Client: How does this starting nanobody sit on its target, ribonuclease VapC from Actinomycetota?

Target: MIVVDAGAFLEILLAGPAGARVARLVEQDQVAAPHLFDAEVFHRLLRLEKTGGLHRDAVTTGLADLADAPITRYPHGPLFGAARRFASALSGYDALYAALAALLDGVLVTVDARLARTVSEQFGLTVTCVPTSGR

Starting design: EVQLVESGGGLVQAGGSLGLSCSASGLNFRMYQMGWYRQAPGKQREFVARIGARGRTNYADTVKGRFTISRDNAKNTVYLQMNSLKPEDTAVYYCSSGFFRVYSYWGQGTLVTVSS

Predicted structure:
């Protein structure tokens, strides 16, 4: 069981430097995310379009891929208790991903090295960090 | 090893129907988008139909209403039902699979000939 965050999923959608490596992890397992995942991916695709980082056609394709993604979405309410404890060291958004990973006894997959360190070192959760160093 | 194997091609008269299938192995089938492309002699390969991992379908305008794509995840198989066939549907039909834009695989193709 994998919990994927928006940053890691965007690497798949946009064929970014970490995309193949994240895709290998996601392809081999059951994948979950909190509902906020959809809003975060949507926001970041639109921001890339507005700043010229992504062409309009690629945004249209990415939104269709998000809608068809074989990812189980989870409601936030059941996550608030654990997320509140994680929020001592994480943003509220990151805390919800961590809380879902804890609830599912799963692996958090992220490209954010700071999030990965905090989750593993301070909260003892299992995390896989896929670097975006361009290699 | 990923393998996509098409079957069901053959000769059919205009107005007839034909069903194609594609058996997939070596991949986690339920996670993949599956599709059909075709290539007529002397022409570029063109999109026919696609079905997403969650069942969303898309069709080329030239086949919309006549062709139906479906999938059976228990059998790792994607199907293309072709009705009201026309001579311009004559082509080699290729099964495709994709995991977003990261992994892409193709079958060897099956010939469909539509006689007038």
């Amino acid at each position: 069981m994998i919990v994927v965050d928006a940053g890691a999923f965007l690497e798949i959608l946009l064929a970014g430097p970490a995309g193949a490596r994240v895709a290998r992890l996601v392809e081999q397992d059951q994948v979950a995310a909190p509902h906020l995942f959809d809003a975060e991916v949507f926001h970041r695709l639109l921001r890339l379009e507005k700043t010229g980082g992504l062409h309009r056609d690629a945004v249209t394709t990415g939104l269709a891929d998000l809608a068809d993604a074989p990812i189980t979405r989870y409601p936030h309410g059941p996550l608030f208790g654990a997320a509140r404890r994680f929020a001592s060291a994480l943003s509220g958004y990151d805390a919800l991903y961590a809380a879902l990973a804890a609830l599912l006894d799963g692996v958090l997959v992220t490209v954010d090295a700071r999030l990965a360190r905090t989750v593993s070192e301070q909260f003892g959760l299992t995390v896989t960090c896929v670097p975006t160093s361009g290699r | 090893e990923v393998q996509l194997v098409e079957s069901g091609g053959g000769l059919v008269q205009a107005g007839g129907s034909l069903g194609l299938s594609c058996s997939a192995s070596g991949l986690n089938f339920r996670m993949y988008q599956m599709g059909w492309y075709r290539q007529a002699p002397g022409k570029q390969r063109e999109f026919v139909a696609r079905i997403g991992a969650r069942g969303r379908t898309n069709y080329a305008d030239t086949v919309k209403g006549r062709f139906t794509i479906s999938r059976d995840n228990a059998k790792n198989t994607v199907y293309l039902q072709m009705n009201s066939l026309k001579p311009e549907d004559t082509a080699v039909y290729y099964c495709s699979s994709g995991f977003f834009r990261v992994y892409s695989y193709w079958g060897q193709g099956t010939l469909v000939t539509v006689s007038s």

Consultant: All structures and outcomes here are model predictions, untested by experiment. Numbering runs sequentially along each chain, without an antibody scheme.

In CDR1, N28 and Y32 hydrogen-bond to the target's E27, while M31 rests on its V26 and P70. In CDR2, A53 and R54 make backbone hydrogen bonds to the target's D68. CDR3 covers a largely nonpolar helical surface: F99 lies on the target's A23, V26 and E27, and F100 on its F9, I12, L13, D65 and A69.

Client: Each round builds on the best design so far. What do M31K and F100Y do?

Consultant: The pair is predicted to bind worse. K31 hydrogen-bonds to the backbone of the target's V26 and D29, but Y100 loses the target's L13 and A69. The lost packing may outweigh the new bonds, though neither change is isolated.

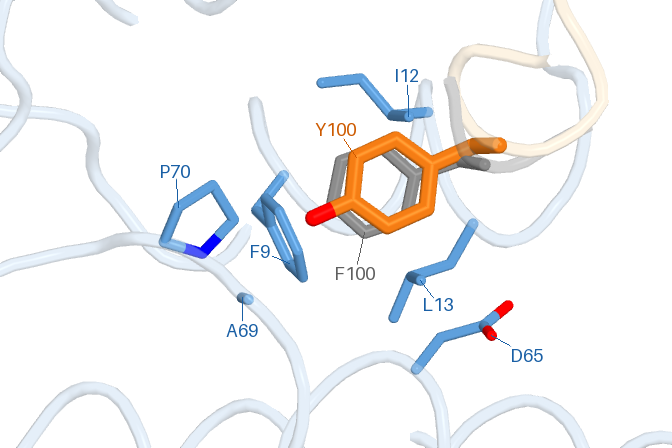
F100Y near the target's F9, I12 and L13, with the old side chain gray, the new one orange and target residues blue. The close-ups each come from a single predicted structure, whose polar contacts are dashed; the description keeps to bonds found in a majority of the models.

Client: What about R54Y with F100G?

Consultant: Predicted binding is much weaker, and no reliable pose emerges. R54 originally lies along the target's A67 to P70, a fit tyrosine may not reproduce. Glycine removes the whole ring at 100, probably leaving a nonpolar patch uncovered.

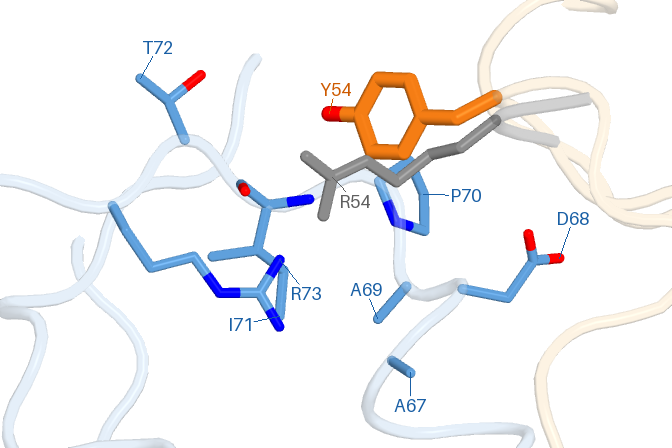
R54Y beside the target's D68, P70 and R73.

Client: And A53Y, R54F and R101T?

Consultant: Predicted affinity is far lower, with no dependable placement. Two aromatic rings in CDR2 may crowd the target's D68 and P70. CDR3 also gives up the arginine that rests on the target's T61.

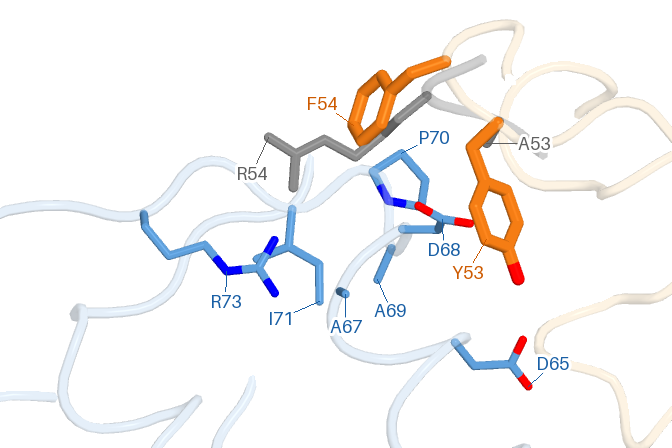
R54F and A53Y near the target's D68, A69 and P70.

Client: How do G52R, R56K, F99I and F100W fare?

Consultant: They are predicted to bind far worse. The binder's G52 and R56 only graze the target, whereas both phenylalanines pack against it. Reshaping those two together could spoil the fit, but the pose is too uncertain to tell.

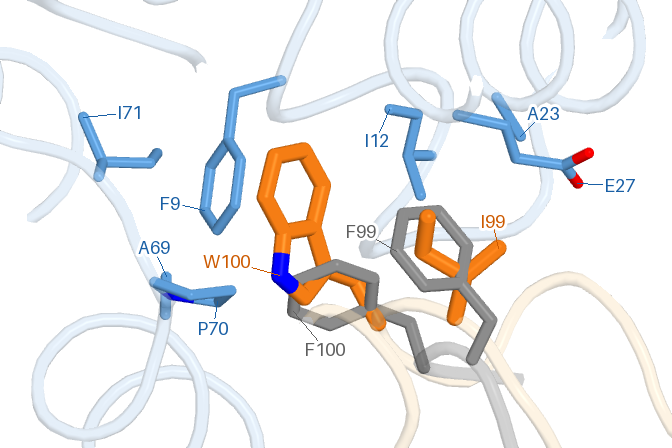
F100W and F99I with the target's F9, I12, A23 and E27.

Client: What follows from L27S, N28R and F100T?

Consultant: Predicted binding is greatly reduced. The binder shifts: S27 has no steady contact, R28 reaches the target's Q28, and the small T100 misses its L13 and A69. R56 gains a salt bridge to the target's D68, but Y32 and A53 lose their hydrogen bonds, so the new contacts apparently do not compensate.

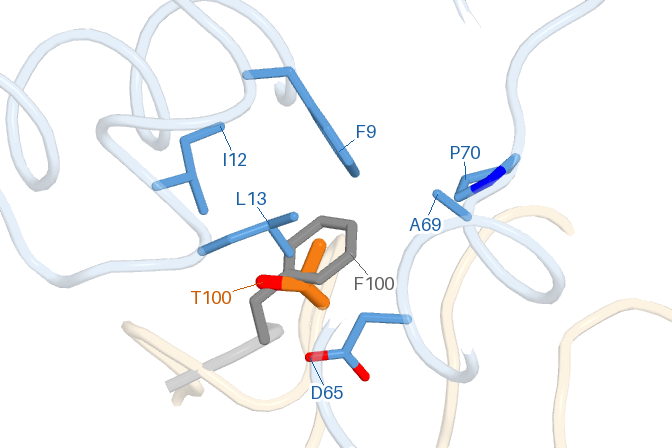
F100T among the target's F9, I12, L13 and D65.

Client: Suppose the changes are N28W, M31Y, G52H and R56V.

Consultant: That design is predicted to bind much worse and has no convincing pose. Tryptophan cannot copy the amide of N28, which bonds to the backbone of the target's E27, and tyrosine is stiffer than M31. Either could matter, as could the CDR2 changes.

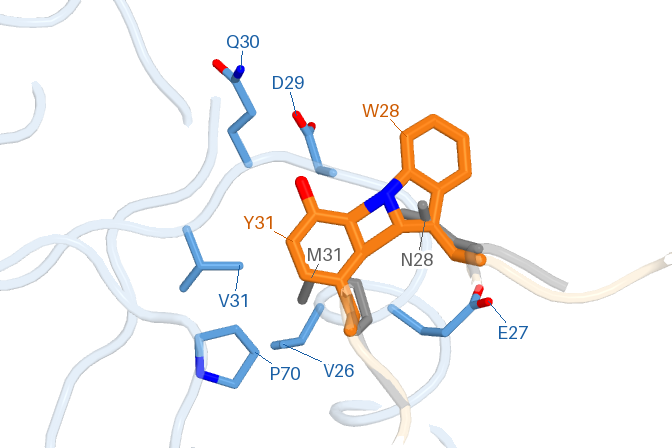
M31Y and N28W, laid onto the earlier design's pose, near the target's V26, E27 and P70.

Client: What about G52N with F100Y?

Consultant: Predicted affinity is much lower, with the placement unresolved. Y100 keeps a pose in the first round, so suspicion falls on N52 or the combination. G52 only brushes the target's D68, so its contacts offer little explanation.

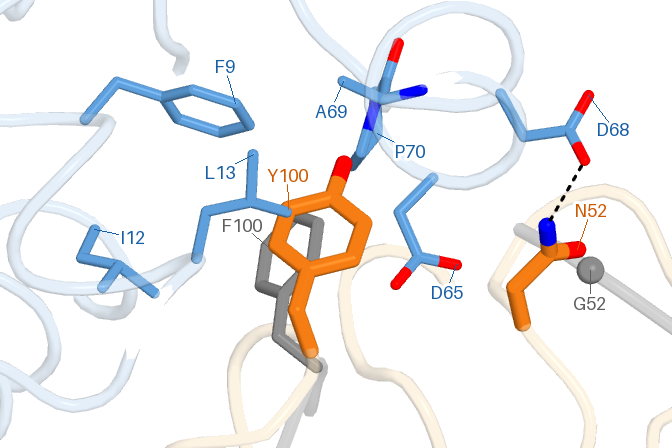
F100Y and G52N with the target's F9, I12 and D68.

Client: And Y32S, R54H and V102I?

Consultant: Predicted binding is far weaker, and no pose is trustworthy. Serine is probably too short to reach the target's E27 as Y32 does, and histidine lacks the reach of R54. I102 adds a little bulk by the target's A20 and A23, with an effect that cannot be separated.

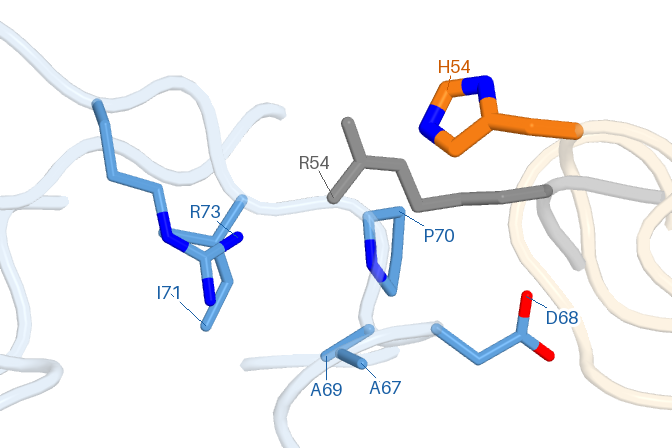
R54H beside the target's A67, D68 and P70.

Client: What happens with F99I, F100V and R101T, all in CDR3?

Consultant: The trio is predicted to bind far worse, without a settled pose. These shorter, branched side chains probably cannot cover the target's helices around I12 and A23 as the rings do. Being nonpolar may not be enough.

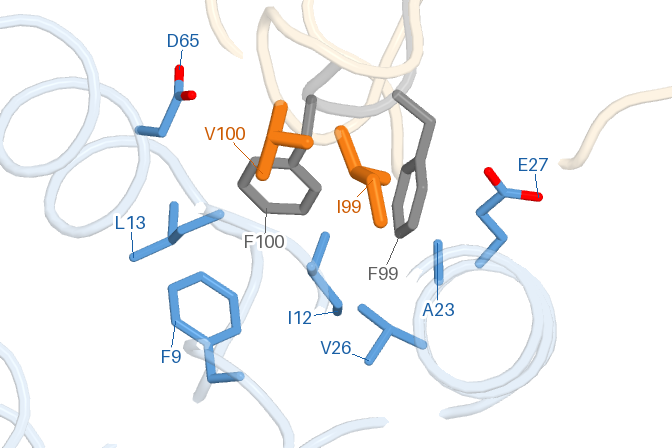
F100V and F99I facing the target's F9, I12, A23 and V26.

Client: How about Y32P, R54F and G55M?

Consultant: Predicted binding is sharply reduced, and the model cannot place the binder reliably. Proline removes the hydroxyl that can bond to the target's E27. The other changes replace an arginine and a flexible glycine beside its D68, so both loops may be disturbed.

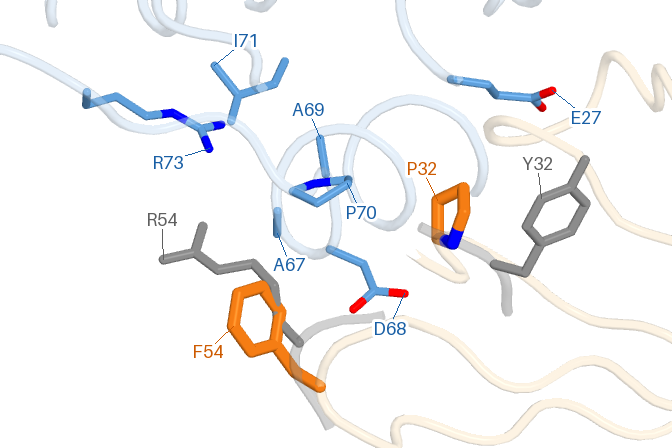
R54F and Y32P near the target's E27, D68 and P70.

Client: And A53P, F100Y and Y103F?

Consultant: Predicted binding is improved, making this the best design so far. P53 stays on the target's P70 but loses the backbone bond to D68; proline may compensate by stiffening CDR2. Y100 keeps the target's L13 this time, and F99 gains its I12. F103 trades hydrogen bonds to the backbone of the target's A20 and R24 for packing on R24. No single change can take the credit.

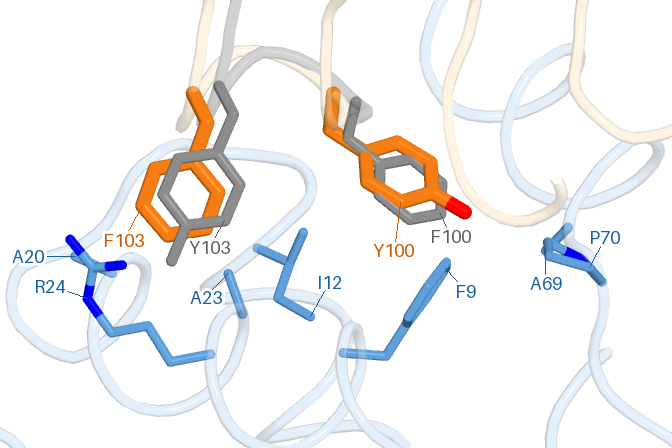
F100Y and Y103F with the target's F9, I12, A23 and R24.

Client: From there, what do L27I, F99R, R101L and F103L do?

Consultant: Predicted affinity is far lower, with no credible pose. The binder's L27 and R101 hardly contact the target here. Likelier causes are the charge R99 brings to the target's nonpolar I12, A23 and V26, and the loss of the F103 ring beside them.

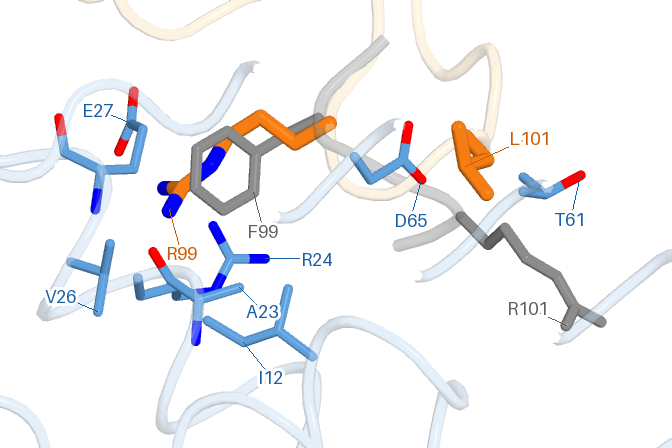
F99R and R101L, laid onto the earlier design's pose, near the target's I12, A23 and V26.

Client: What about M31K with G98N?

Consultant: This pair is predicted to bind better and is carried forward. K31 gives up methionine's packing on the target's V26 and P70 for hydrogen bonds to the backbone of V26 and D29, where exposed carbonyls would suit lysine. R54 loses the target's P70, and F99 its I12. N98 makes no steady contact but might shape CDR3. Since M31K also appears in the first round's setback, its context seems to matter.

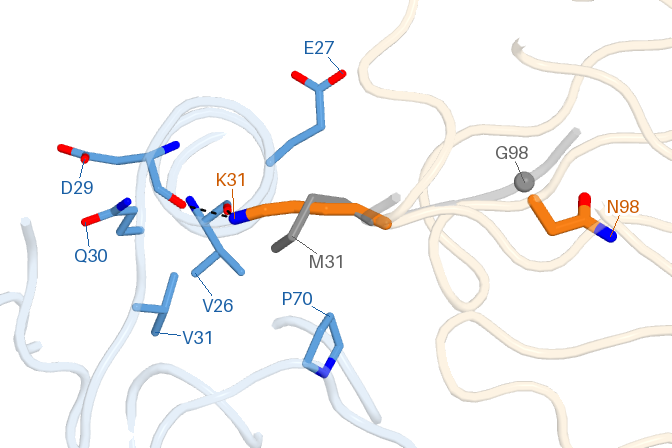
M31K and G98N, with the target's V26, E27 and D29.

Client: And P53A with F99Y?

Consultant: Predicted binding is weaker. A53 recovers the backbone bond to the target's D68, and Y99 touches the same residues as F99, so the contacts do not explain it. Lost rigidity or an awkwardly placed hydroxyl might.

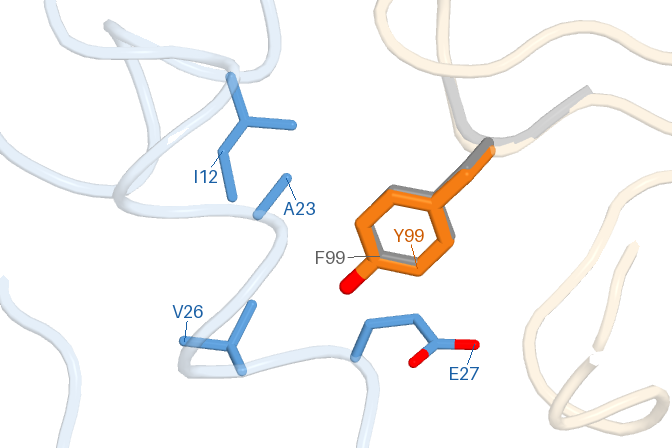
F99Y against the target's A23, V26 and E27.

Client: How do G52H, Y100F and R101S turn out?

Consultant: Predicted affinity is lower. H52 packs on the target's D68, F100 regains its A69, and S101 makes little contact. However, P53 leaves the target's P70 and R54 loses its backbone bond to D68. Histidine may be nudging CDR2 aside, at a cost that a new salt bridge from R56 does not repay.

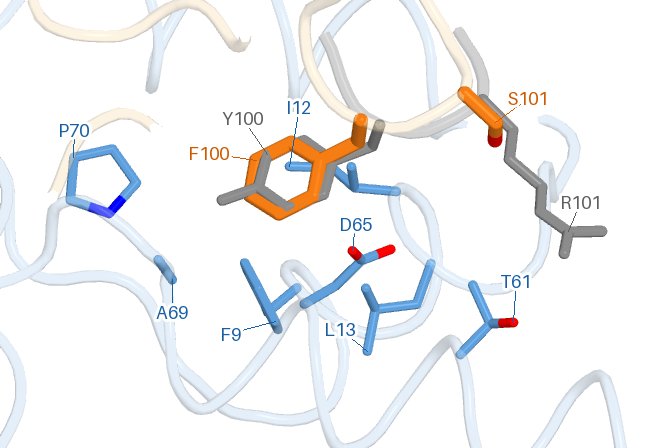
Y100F and R101S near the target's I12, L13 and A69.

Client: What comes of N28S, K31R, P53G and R101N?

Consultant: The design is predicted to bind much worse. S28 loses the hydrogen bonds to the target's E27, R31 loses the one to V26, and G53 no longer packs on P70. G53 and N101 gain bonds to the target's D68 and L13, but Y100 slips off L13. The weakened CDR1 network is a plausible cause.

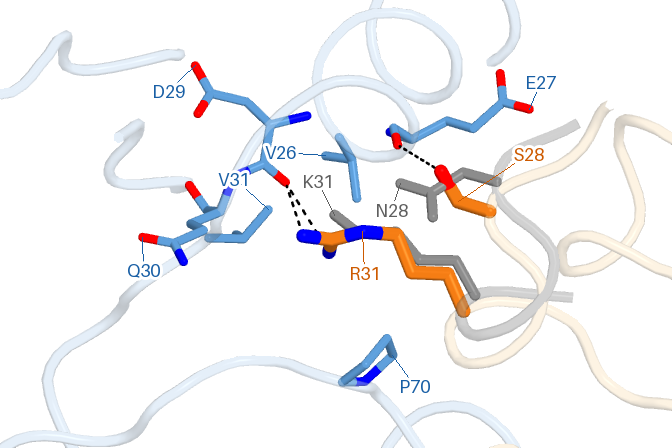
K31R and N28S beside the target's V26, E27 and D29.

Client: And Q33R, R56A, T57I and V102I?

Consultant: Predicted binding is stronger, and this becomes the best design so far. In CDR1, R33 forms a salt bridge with the target's D65, where glutamine has no steady contact. A56 moves from arginine's contact with the target's A64 to packing and a backbone bond at D68, while I57 stays out of contact. The larger I102 extends its nonpolar packing to the target's A15. Several of these could contribute.

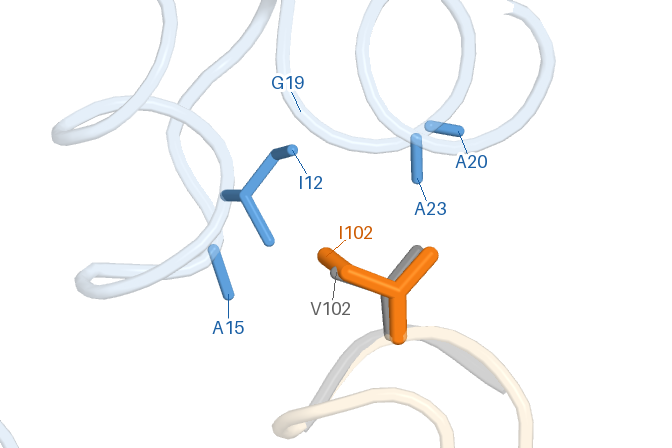
V102I among the target's I12, A15, G19, A20 and A23.

Client: What about N28S, R30K, Y32R and A56E?

Consultant: Predicted binding is greatly reduced, leaving no reliable pose. The binder's R30 is peripheral, but N28 and Y32 both hydrogen-bond to the target's E27. Replacing them may break that grip, and E56 could be repelled by the target's D68.

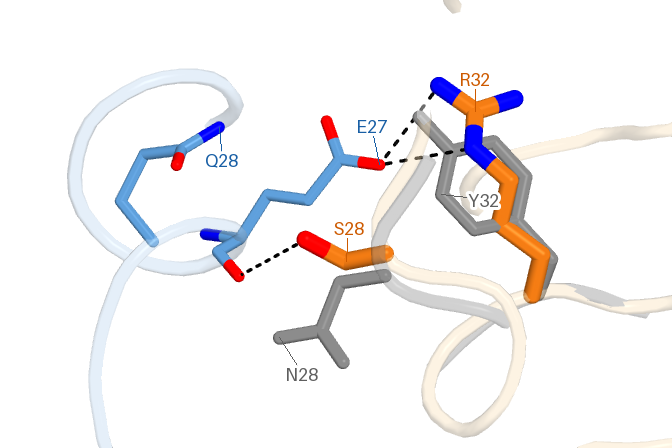
N28S and Y32R near the target's E27 and Q28.

Client: Which design is best overall?

Consultant: The one carrying M31K, Q33R, A53P, R56A, T57I, G98N, F100Y, V102I and Y103F. It is predicted to bind far better than the start, with a confidently modelled interface.

Final design: EVQLVESGGGLVQAGGSLGLSCSASGLNFRKYRMGWYRQAPGKQREFVARIGPRGAINYADTVKGRFTISRDNAKNTVYLQMNSLKPEDTAVYYCSSNFYRIFSYWGQGTLVTVSS

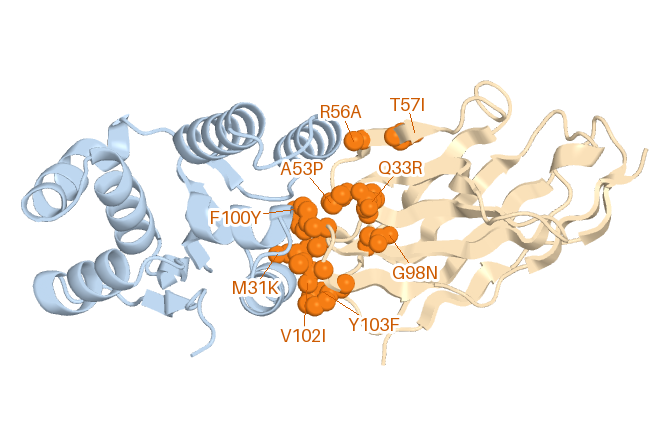
The final complex, with the target pale blue, the binder pale orange and side chains that differ from the start as orange spheres.

Client: So what does this target want from a binder?

Consultant: The predictions favor a CDR3 that covers the nonpolar helices: phenylalanine at 99 over the target's A23 and V26, tyrosine or phenylalanine at 100 over its F9, I12 and L13, and isoleucine at 102 and phenylalanine at 103 around its A23.

In CDR1 they favor polar partners: N28 and Y32 for the target's E27, K31 for the nearby backbone, and R33 for its D65. In CDR2 they favor P53 on the target's P70, with R54 and a small A56 at its D68. R54 stays despite the like charge of the target's R73, since every design replacing it loses its pose.

They disfavor shrinking the rings at 99 and 100, replacing N28 or Y32, enlarging G52, and putting charge on the nonpolar patch or an acid beside the target's D68. Because the changes come in groups, these preferences are inferences, firmest where they recur across rounds.